# A nanobody against a stress responsive A/B barrel domain

The target was a stress responsive A/B barrel domain protein from Salinivirgaceae, and the binder was a 123-residue nanobody. Each chain is numbered sequentially, without an antibody numbering scheme.

Target sequence: MIKHVVMWRLHEQADGRSKKENIKIFLEQLAELPDQIPQIISFNYGANSIEQKEQADVVLIAEFKDKQALEAYRSHPAHMEFIESIKSFRFERRVVDIEY

Starting nanobody: QVQLVESGGGLVQAGGSLRLSCAASESIFRFDGMGWFRQAPGPEREFVATINWKGGTLYYRNSVKGRFTISRDNAKNTVYLQMNNMKPEDTAVYYCAAFERPEDDPDDWDFYWGQGTQVTVSS

Modelled complex:
């Protein structure tokens, strides 16, 4: 099993919208992925609830059977659409993948 | 500069078939894959079917599985979308796309788009 943990930071202002508005869009785009990507075993995400310096704005915690399933997710066109949809208003992405 | 030219769109009755073609102006092996996306009025563009060259992997949107088939002709630098048993909800502008992964960001993708071809399915 692989646990895929991703954290993003969003710009304070982008695309004529505030960060709060862009977080909502970000979460809506994430919500569309599990329907189309059968390799996803679990898919949990949310916005940061406590404002402090150096925190990320959105987290994804997902699970995959193995490394091949994770690569299939990364190469899936639904994932490509997601990346394209948020590219203009995120500025940082950090990833940890753990095998358990 | 890469040009992608779609053809084969038009009007078809529900249950009918169309075949889309997309010819690339240069070798398709410049990219990591190609495929088809569509856009109906109102919703954002959505994937329909793609081929990734590495491993020959095919991806289909769930709503088109079993009805649509993507294929390629390497000698002609062309990809095809065979659309069978078409439904009114398949009505959209269909875009050919080529895509490649930047060397330094494995989770990012660069896209090159055709001009689009209208597909209309009458009930």

The nanobody began against a mostly helical face of the target. Framework Phe47 and CDR2 residues Thr50 and Tyr59 gathered around target Pro77, while CDR3 residues Phe99, Trp109 and Phe111 covered target Met80. Nearby, CDR3 formed salt bridges to the target's Glu71, Arg74, Lys87 and Arg93.

All structures and outcomes here were computed, and none was checked by experiment. Each mutant was built on and compared with the reference, the best design up to that point.

## CDR2 and CDR3 around target Pro77 and Met80

Y59D/R101Y replaced Tyr59, which lay against target Ser75, His76 and Pro77, and Arg101, which paired with target Glu71 and hydrogen-bonded to Ser75. The mutant ranked worse. Asp59 reached only Pro77, and Tyr101 merely grazed target Arg74. Reduced surface coverage and the missing salt bridge could both have contributed.

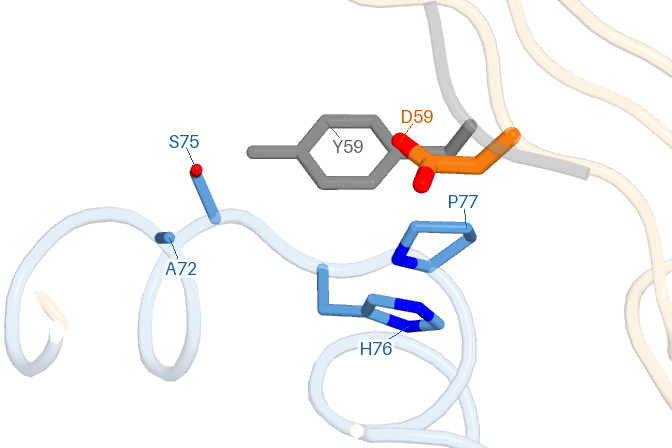
Y59D beside target Ser75, His76 and Pro77, with the old side chain gray, the new one orange and target residues blue. Dashes in these pictures mark polar contacts in a single prediction; the discussion ignores those that don't recur across predictions.

N52Q/F99L changed Asn52 in CDR2, which only brushed target Ser75 and Met80, and Phe99, which rested on Met80. Predicted binding improved, and this mutant became the reference. Gln52 hydrogen-bonded to the Ser75 backbone, Leu99 kept the Met80 contact, and binder Asp108 settled against target Lys87. Glutamine's extra methylene plausibly brought its amide within reach, though neither mutation was tested alone.

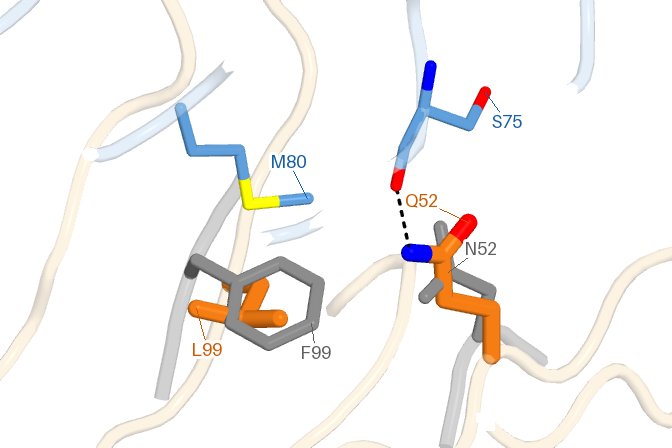
N52Q and F99L with target Ser75 and Met80.

Y59L/D108I removed the tyrosine lying along target Ser75 to Pro77 and the CDR3 aspartate that bridged to target Lys87, close to Ile83 and Glu84. It was predicted to weaken binding. Leu59 retained His76 and Pro77, Ile108 touched only Ile83, and binder Arg101 lost its bond to Ser75. The Lys87 salt bridge may have been worth more than relief from the like charge of Glu84.

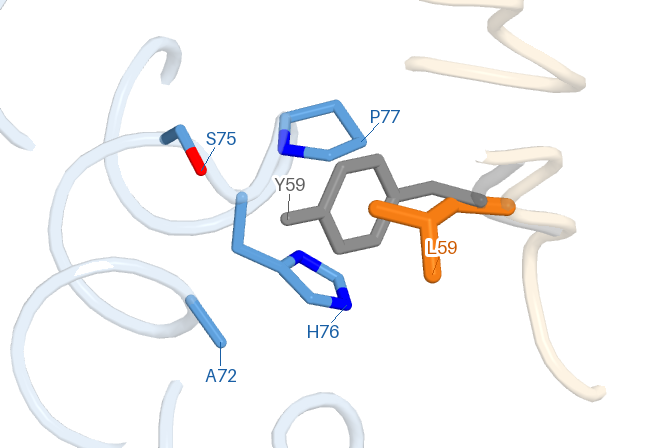
Y59L near target Ser75, His76 and Pro77.

R101H/F111N altered the binder's partner for target Glu71 and Ser75, together with a phenylalanine on target Met80. Predicted affinity fell sharply. The model could not place this mutant reliably, leaving no contacts to interpret. Histidine is shorter than arginine and mostly neutral, so it would probably replace the salt bridge poorly.

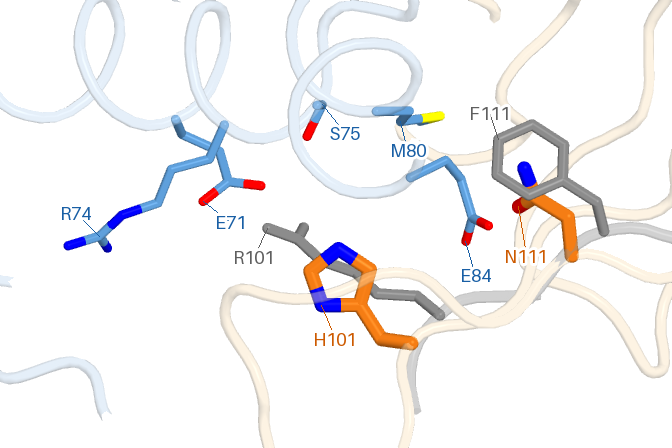
R101H and F111N with target Glu71, Arg74, Ser75, Met80 and Glu84.

Y59I/P106L/F111N changed Tyr59 on target Ser75 to Pro77, Pro106 at the edge of target Arg74, and Phe111 on Met80. The mutant was predicted to bind more tightly and became the reference, carrying all three mutations forward with Gln52 and Leu99.

Ile59 held His76 and Pro77, while Leu106 and Asn111 made only glancing contact. Target Lys87 gained a salt bridge from binder Asp110 and a hydrogen bond from the Trp109 backbone. Binder Phe47 lost its packing against Glu81, Arg101 its bond to Ser75, and Asp107 its bridge to Arg93. A resettled CDR3 may explain the net gain, but no single mutation could be credited. The tolerance of Asn111 here also pointed toward His101 as the problem in the previous mutant.

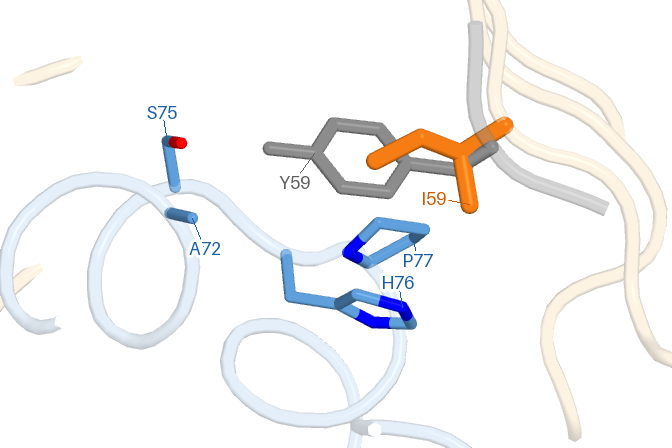
Y59I beside target Ser75, His76 and Pro77.

## The charged side chains of CDR3

R101K/D108Q changed the binder residues paired with target Glu71 and Lys87. Predicted binding was greatly reduced. Lys101 still bridged to Glu71, but neutral Gln108 only skimmed target Ile83, Lys87 and Arg90. Binder Asp105 lost target Arg93 to Asp107, and Trp109 lost its hydrogen bond to the target's Arg74 backbone. Removing the charge at 108 may have unsettled the loop, although lysine could have shared the blame.

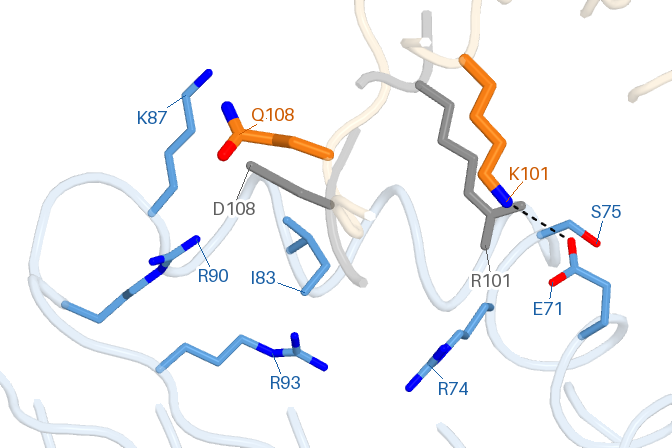
D108Q and R101K among target Glu71, Arg74, Lys87 and Arg93.

D105N/L106Y/D110F replaced the aspartates paired with target Arg93 and Lys87, plus the leucine near Arg74. It ranked far worse. Neither Asn105 nor Phe110 held a lasting contact, and Tyr106 remained peripheral. Binder Asp107 picked up Arg93, but this apparently could not offset the loss of acidic groups facing a basic patch.

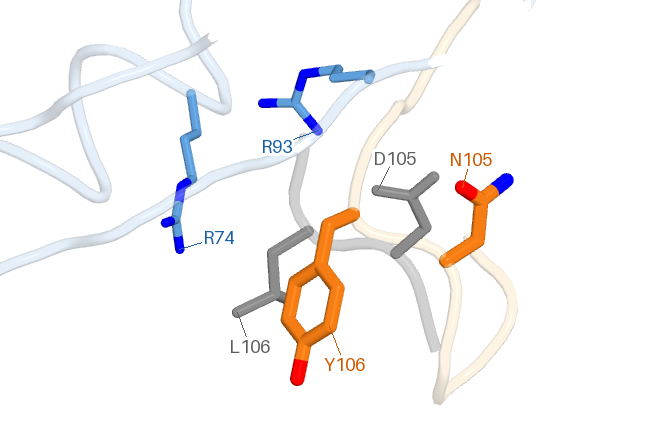
L106Y and D105N near target Arg74 and Arg93.

D108I/W109N removed a salt bridge to target Lys87 and the tryptophan that lay across target Ser75 and Met80, hydrogen-bonding to the Arg74 backbone and, through its own backbone, to Lys87. Predicted affinity dropped steeply, and no dependable binding arrangement emerged. A small polar asparagine probably could not fill the indole's space, and isoleucine offered Lys87 no charge.

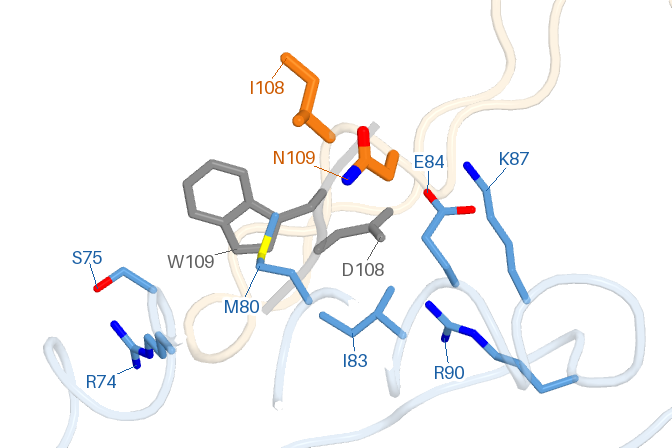
W109N and D108I with target Arg74, Ser75, Met80 and Lys87.

F29L/I59Y/R101E changed a CDR1 residue with no persistent target contact, the isoleucine on target His76 and Pro77, and the arginine paired with Glu71. This mutant was predicted to bind much more weakly. Leu29 stayed clear and Tyr59 kept the same neighbours, but Glu101 put a negative charge beside Glu71. That repulsion was the likeliest cause, and binder Trp109 also lost its hydrogen bonds.

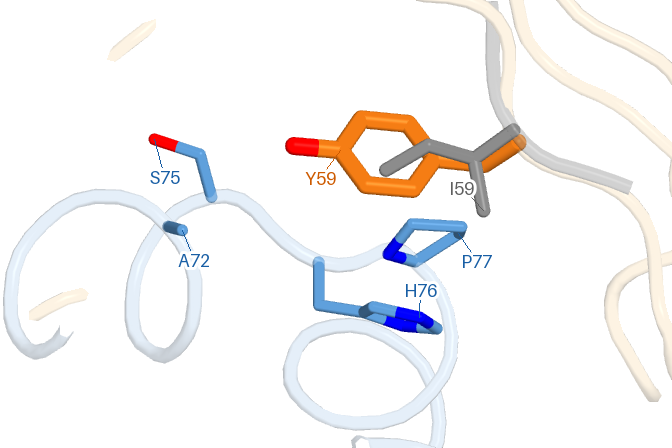
I59Y against target Ser75, His76 and Pro77.

L99I/D110E made conservative changes to the leucine on target Met80 and an aspartate bridging to Lys87. The mutant ranked far below the reference. Ile99 still touched Met80, whereas Glu110 found no stable partner. The salt bridge may have depended on side-chain length as well as charge, though isoleucine's branching could also have mattered.

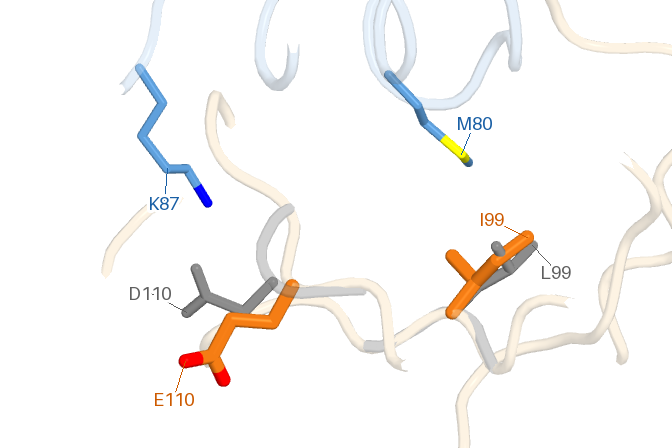
L99I and D110E with target Met80 and Lys87.

T50V/D107N changed Thr50, which sat on target Pro77, and Asp107, which lay against and paired with target Arg74. It was predicted to weaken binding considerably. Val50 kept Pro77, but Asn107 shifted to target Arg93. The binder's Asp105 bridge and Trp109 hydrogen bonds disappeared. Both replacements nearly preserved shape, suggesting that the charge at 107 helped position the loop, though the Thr50 hydroxyl was lost too.

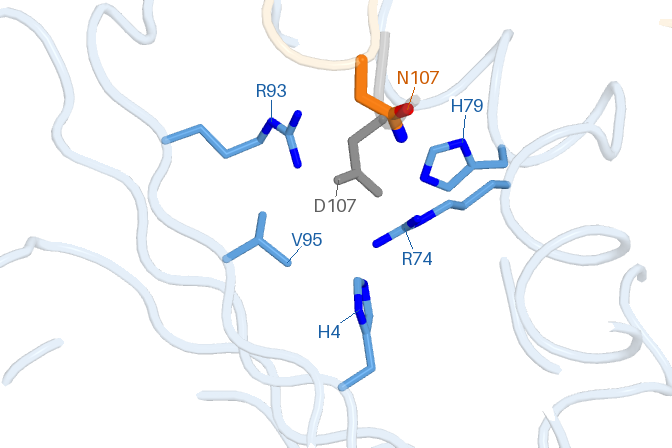
D107N near target Arg74, His79 and Arg93.

## Binder Trp109 and the surrounding loop

L106P/W109F restored the proline near target Arg74 and replaced the tryptophan spanning target Arg74, Ser75, Met80 and Lys87. Predicted binding was much reduced. Pro106 made no regular contact. Phe109 touched Met80 and Ile83 and kept the backbone bond to Lys87, but lost Ser75 and the Arg74 hydrogen bond. Phenylalanine lacks the indole NH and has a smaller ring, which may explain the loss, as might a stiffer loop.

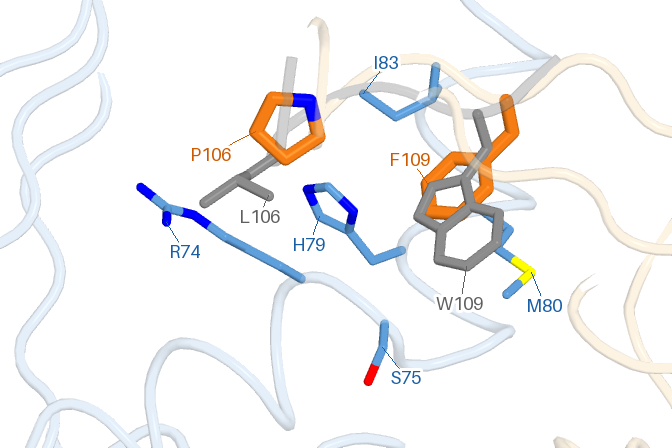
W109F and L106P with target Arg74, Ser75, Met80 and Ile83.

T50L/D105L/D107L put leucines in place of the threonine on target Pro77 and the aspartates paired with target Arg93 and Arg74. Predicted affinity fell a long way. The docking was too uncertain to read, but leucine cannot complement an arginine's charge, and extra bulk at 50 may have crowded Pro77.

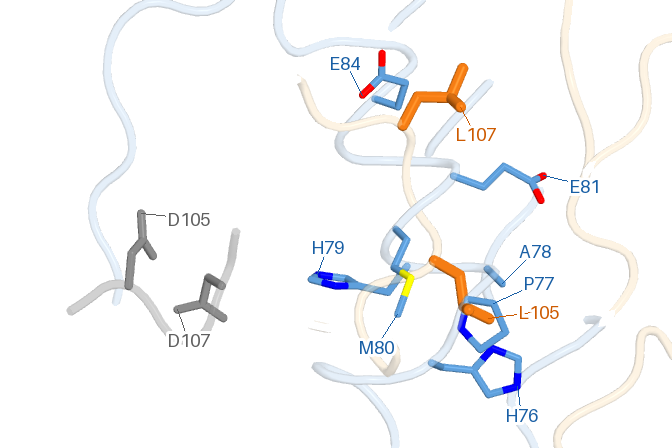
D107L and D105L, with the mutant laid onto the reference's pose and target residues His76 to Glu81 and Glu84 drawn.

I59Y/D108T/W109Y altered the binder's contact with target His76 and Pro77, a salt bridge to Lys87, and the tryptophan over Ser75 and Met80. It ranked much worse. Tyr59 kept its neighbours, Thr108 disengaged, and Tyr109 retained only Met80. Binder Asp110 also let go of Lys87. Tyrosine seemed unable to reproduce the indole's reach, although the missing charge at 108 confounded the comparison.

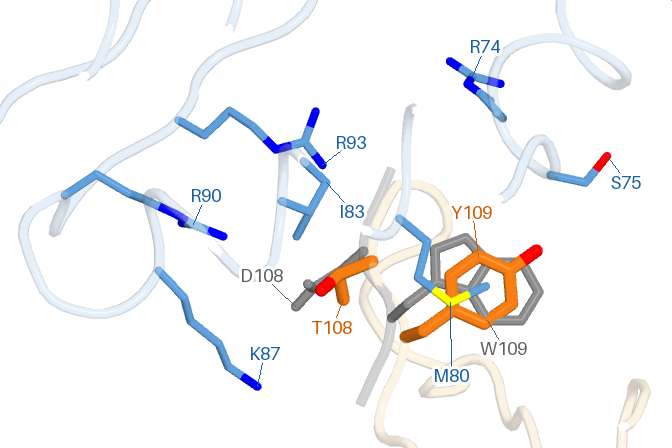
W109Y and D108T with target Arg74, Ser75, Met80 and Lys87.

R101Y/L106I replaced the arginine paired with target Glu71 and the leucine skirting Arg74. The mutant was predicted to bind far more weakly. Tyr101 leaned on target Ser75, and Ile106 just reached Arg93. Binder Leu99 left Met80, and framework Phe47 and Arg61 left target Gln36. Losing the Glu71 salt bridge may have let the whole nanobody shift.

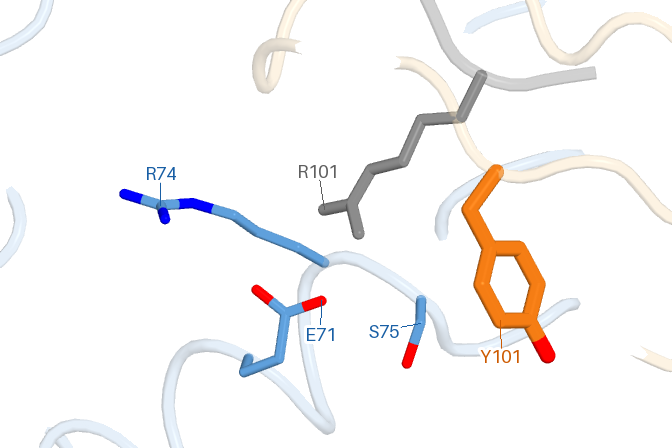
R101Y near target Glu71, Arg74 and Ser75.

## Target Ser75 and the charged rim

R101K/D105Q/D110W changed binder residues paired with target Glu71, Arg93 and Lys87, respectively. Predicted binding declined markedly. Lys101 preserved its bridge, Gln105 lost contact, and Trp110 lay on target Met80 and hydrogen-bonded to the Ser75 backbone. The nanobody sat differently, giving up framework contacts with target Gln36. The new aromatic contact apparently did not repay those losses.

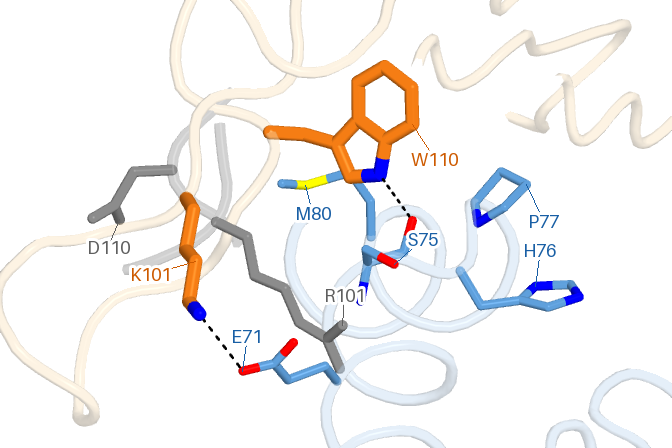
D110W and R101K with target Glu71, Ser75, Pro77 and Met80, the old binder laid onto the new pose.

L99Y/R101K/D107V altered the binder's contacts with target Met80, Glu71 and Arg74. It ranked far worse. Tyr99 and Lys101 kept their partners, but Val107 had none, and the framework again left target Gln36. New hydrogen bonds from binder Gln52 to Ser75 and Trp113 to Glu84 accompanied the shift. The lost Arg74 bridge was a plausible cause, although lysine at 101 had yet to appear in any favorable mutant.

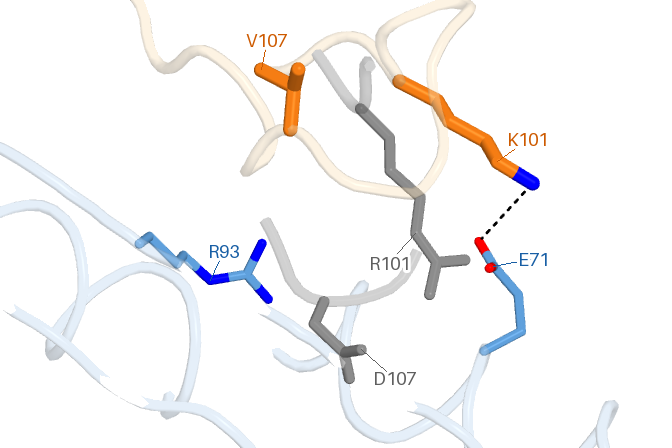
D107V and R101K with target Glu71 and Arg93, the old binder laid onto the new pose.

D105M/D108T/D110S neutralized the aspartates facing target Arg93 and Lys87. Predicted affinity fell heavily, and the model settled on no trustworthy complex. Methionine and small hydroxyl-bearing side chains presumably could not supply the attraction that held CDR3 to this basic surface.

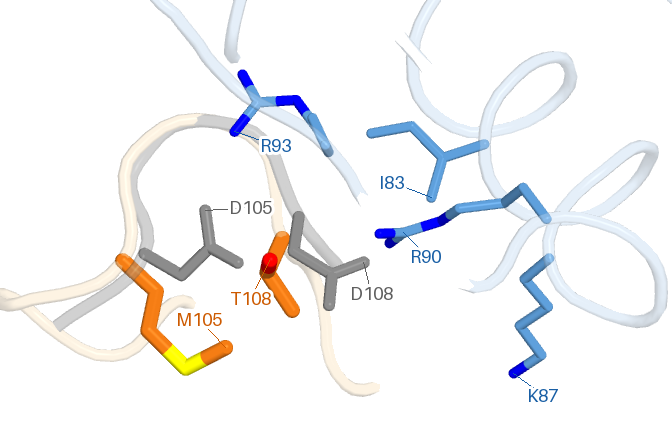
D108T and D105M near target Ile83, Lys87, Arg90 and Arg93.

Q52D/I59Y/L106P changed the glutamine bonded to the target's Ser75 backbone, the isoleucine on His76 and Pro77, and the leucine near Arg74. It was predicted to weaken binding greatly. Asp52 hardly reached Ser75, Tyr59 kept its neighbours, and Pro106 stood clear. Binder Arg101 gained a bond to Ser75, but Trp109 lost Arg74 and Asp110 lost Lys87. The shorter aspartate lacks glutamine's hydrogen-bond donor, and the two reversions may also have undone the earlier CDR3 arrangement.

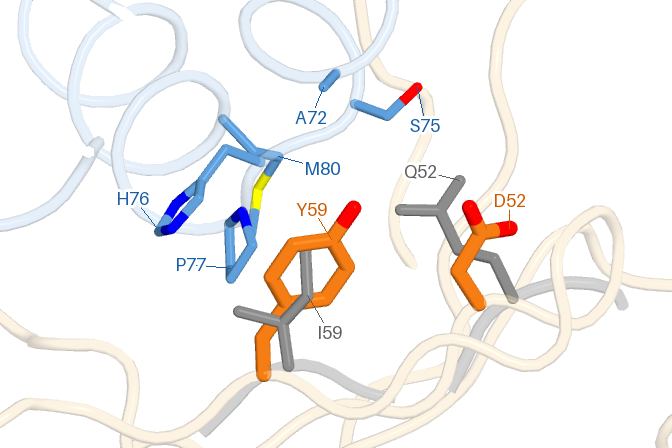
I59Y and Q52D with target Ser75, His76, Pro77 and Met80.

## The resulting design

The best design was N52Q/Y59I/F99L/P106L/F111N. It ranked better than the start, and its predicted interface was of moderate confidence.

Final nanobody: QVQLVESGGGLVQAGGSLRLSCAASESIFRFDGMGWFRQAPGPEREFVATIQWKGGTLIYRNSVKGRFTISRDNAKNTVYLQMNNMKPEDTAVYYCAALERPEDDLDDWDNYWGQGTQVTVSS

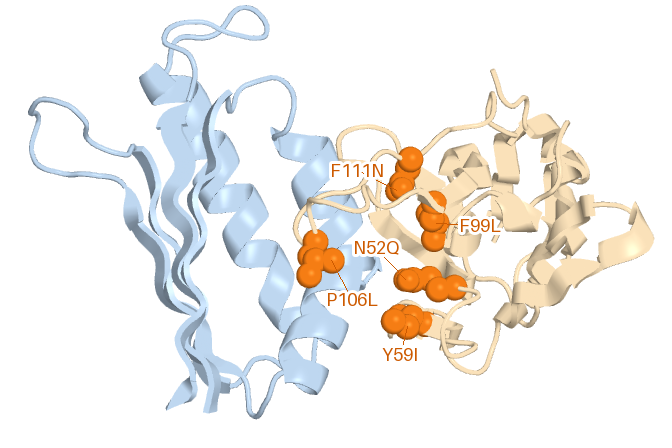
The whole final complex, with the target pale blue, the binder pale orange and side chains that differ from the start as orange spheres.

## What this target wants from a binder

The predictions favored a hydrophobic centre with closely matched charges around it. Target His76 and Pro77 were covered by binder Phe47 and Ile59, with Thr50 also on Pro77, and target Met80 by Leu99 and Trp109. Tryptophan suited 109, probably because it combined broad packing with a hydrogen bond to the target's Arg74 backbone. Gln52 reached the target's Ser75 backbone, while framework Phe47, Arg61 and Asn62 held target Gln36, with Arg61 also paired to Glu81.

Around that centre, the predictions favored arginine at 101 facing target Glu71, and aspartates at 105 for Arg93, at 107 for Arg74, and at 108 and 110 for Lys87. Leu106 and Asn111 made little direct contact and may have acted through loop shape.

Because mutations always came in groups, these preferences remained inferences. The predictions argued against neutralizing the CDR3 aspartates, reversing the charge at 101 or shrinking Trp109. Even lysine for Arg101 and glutamate for Asp110 appeared only in mutants that ranked far worse.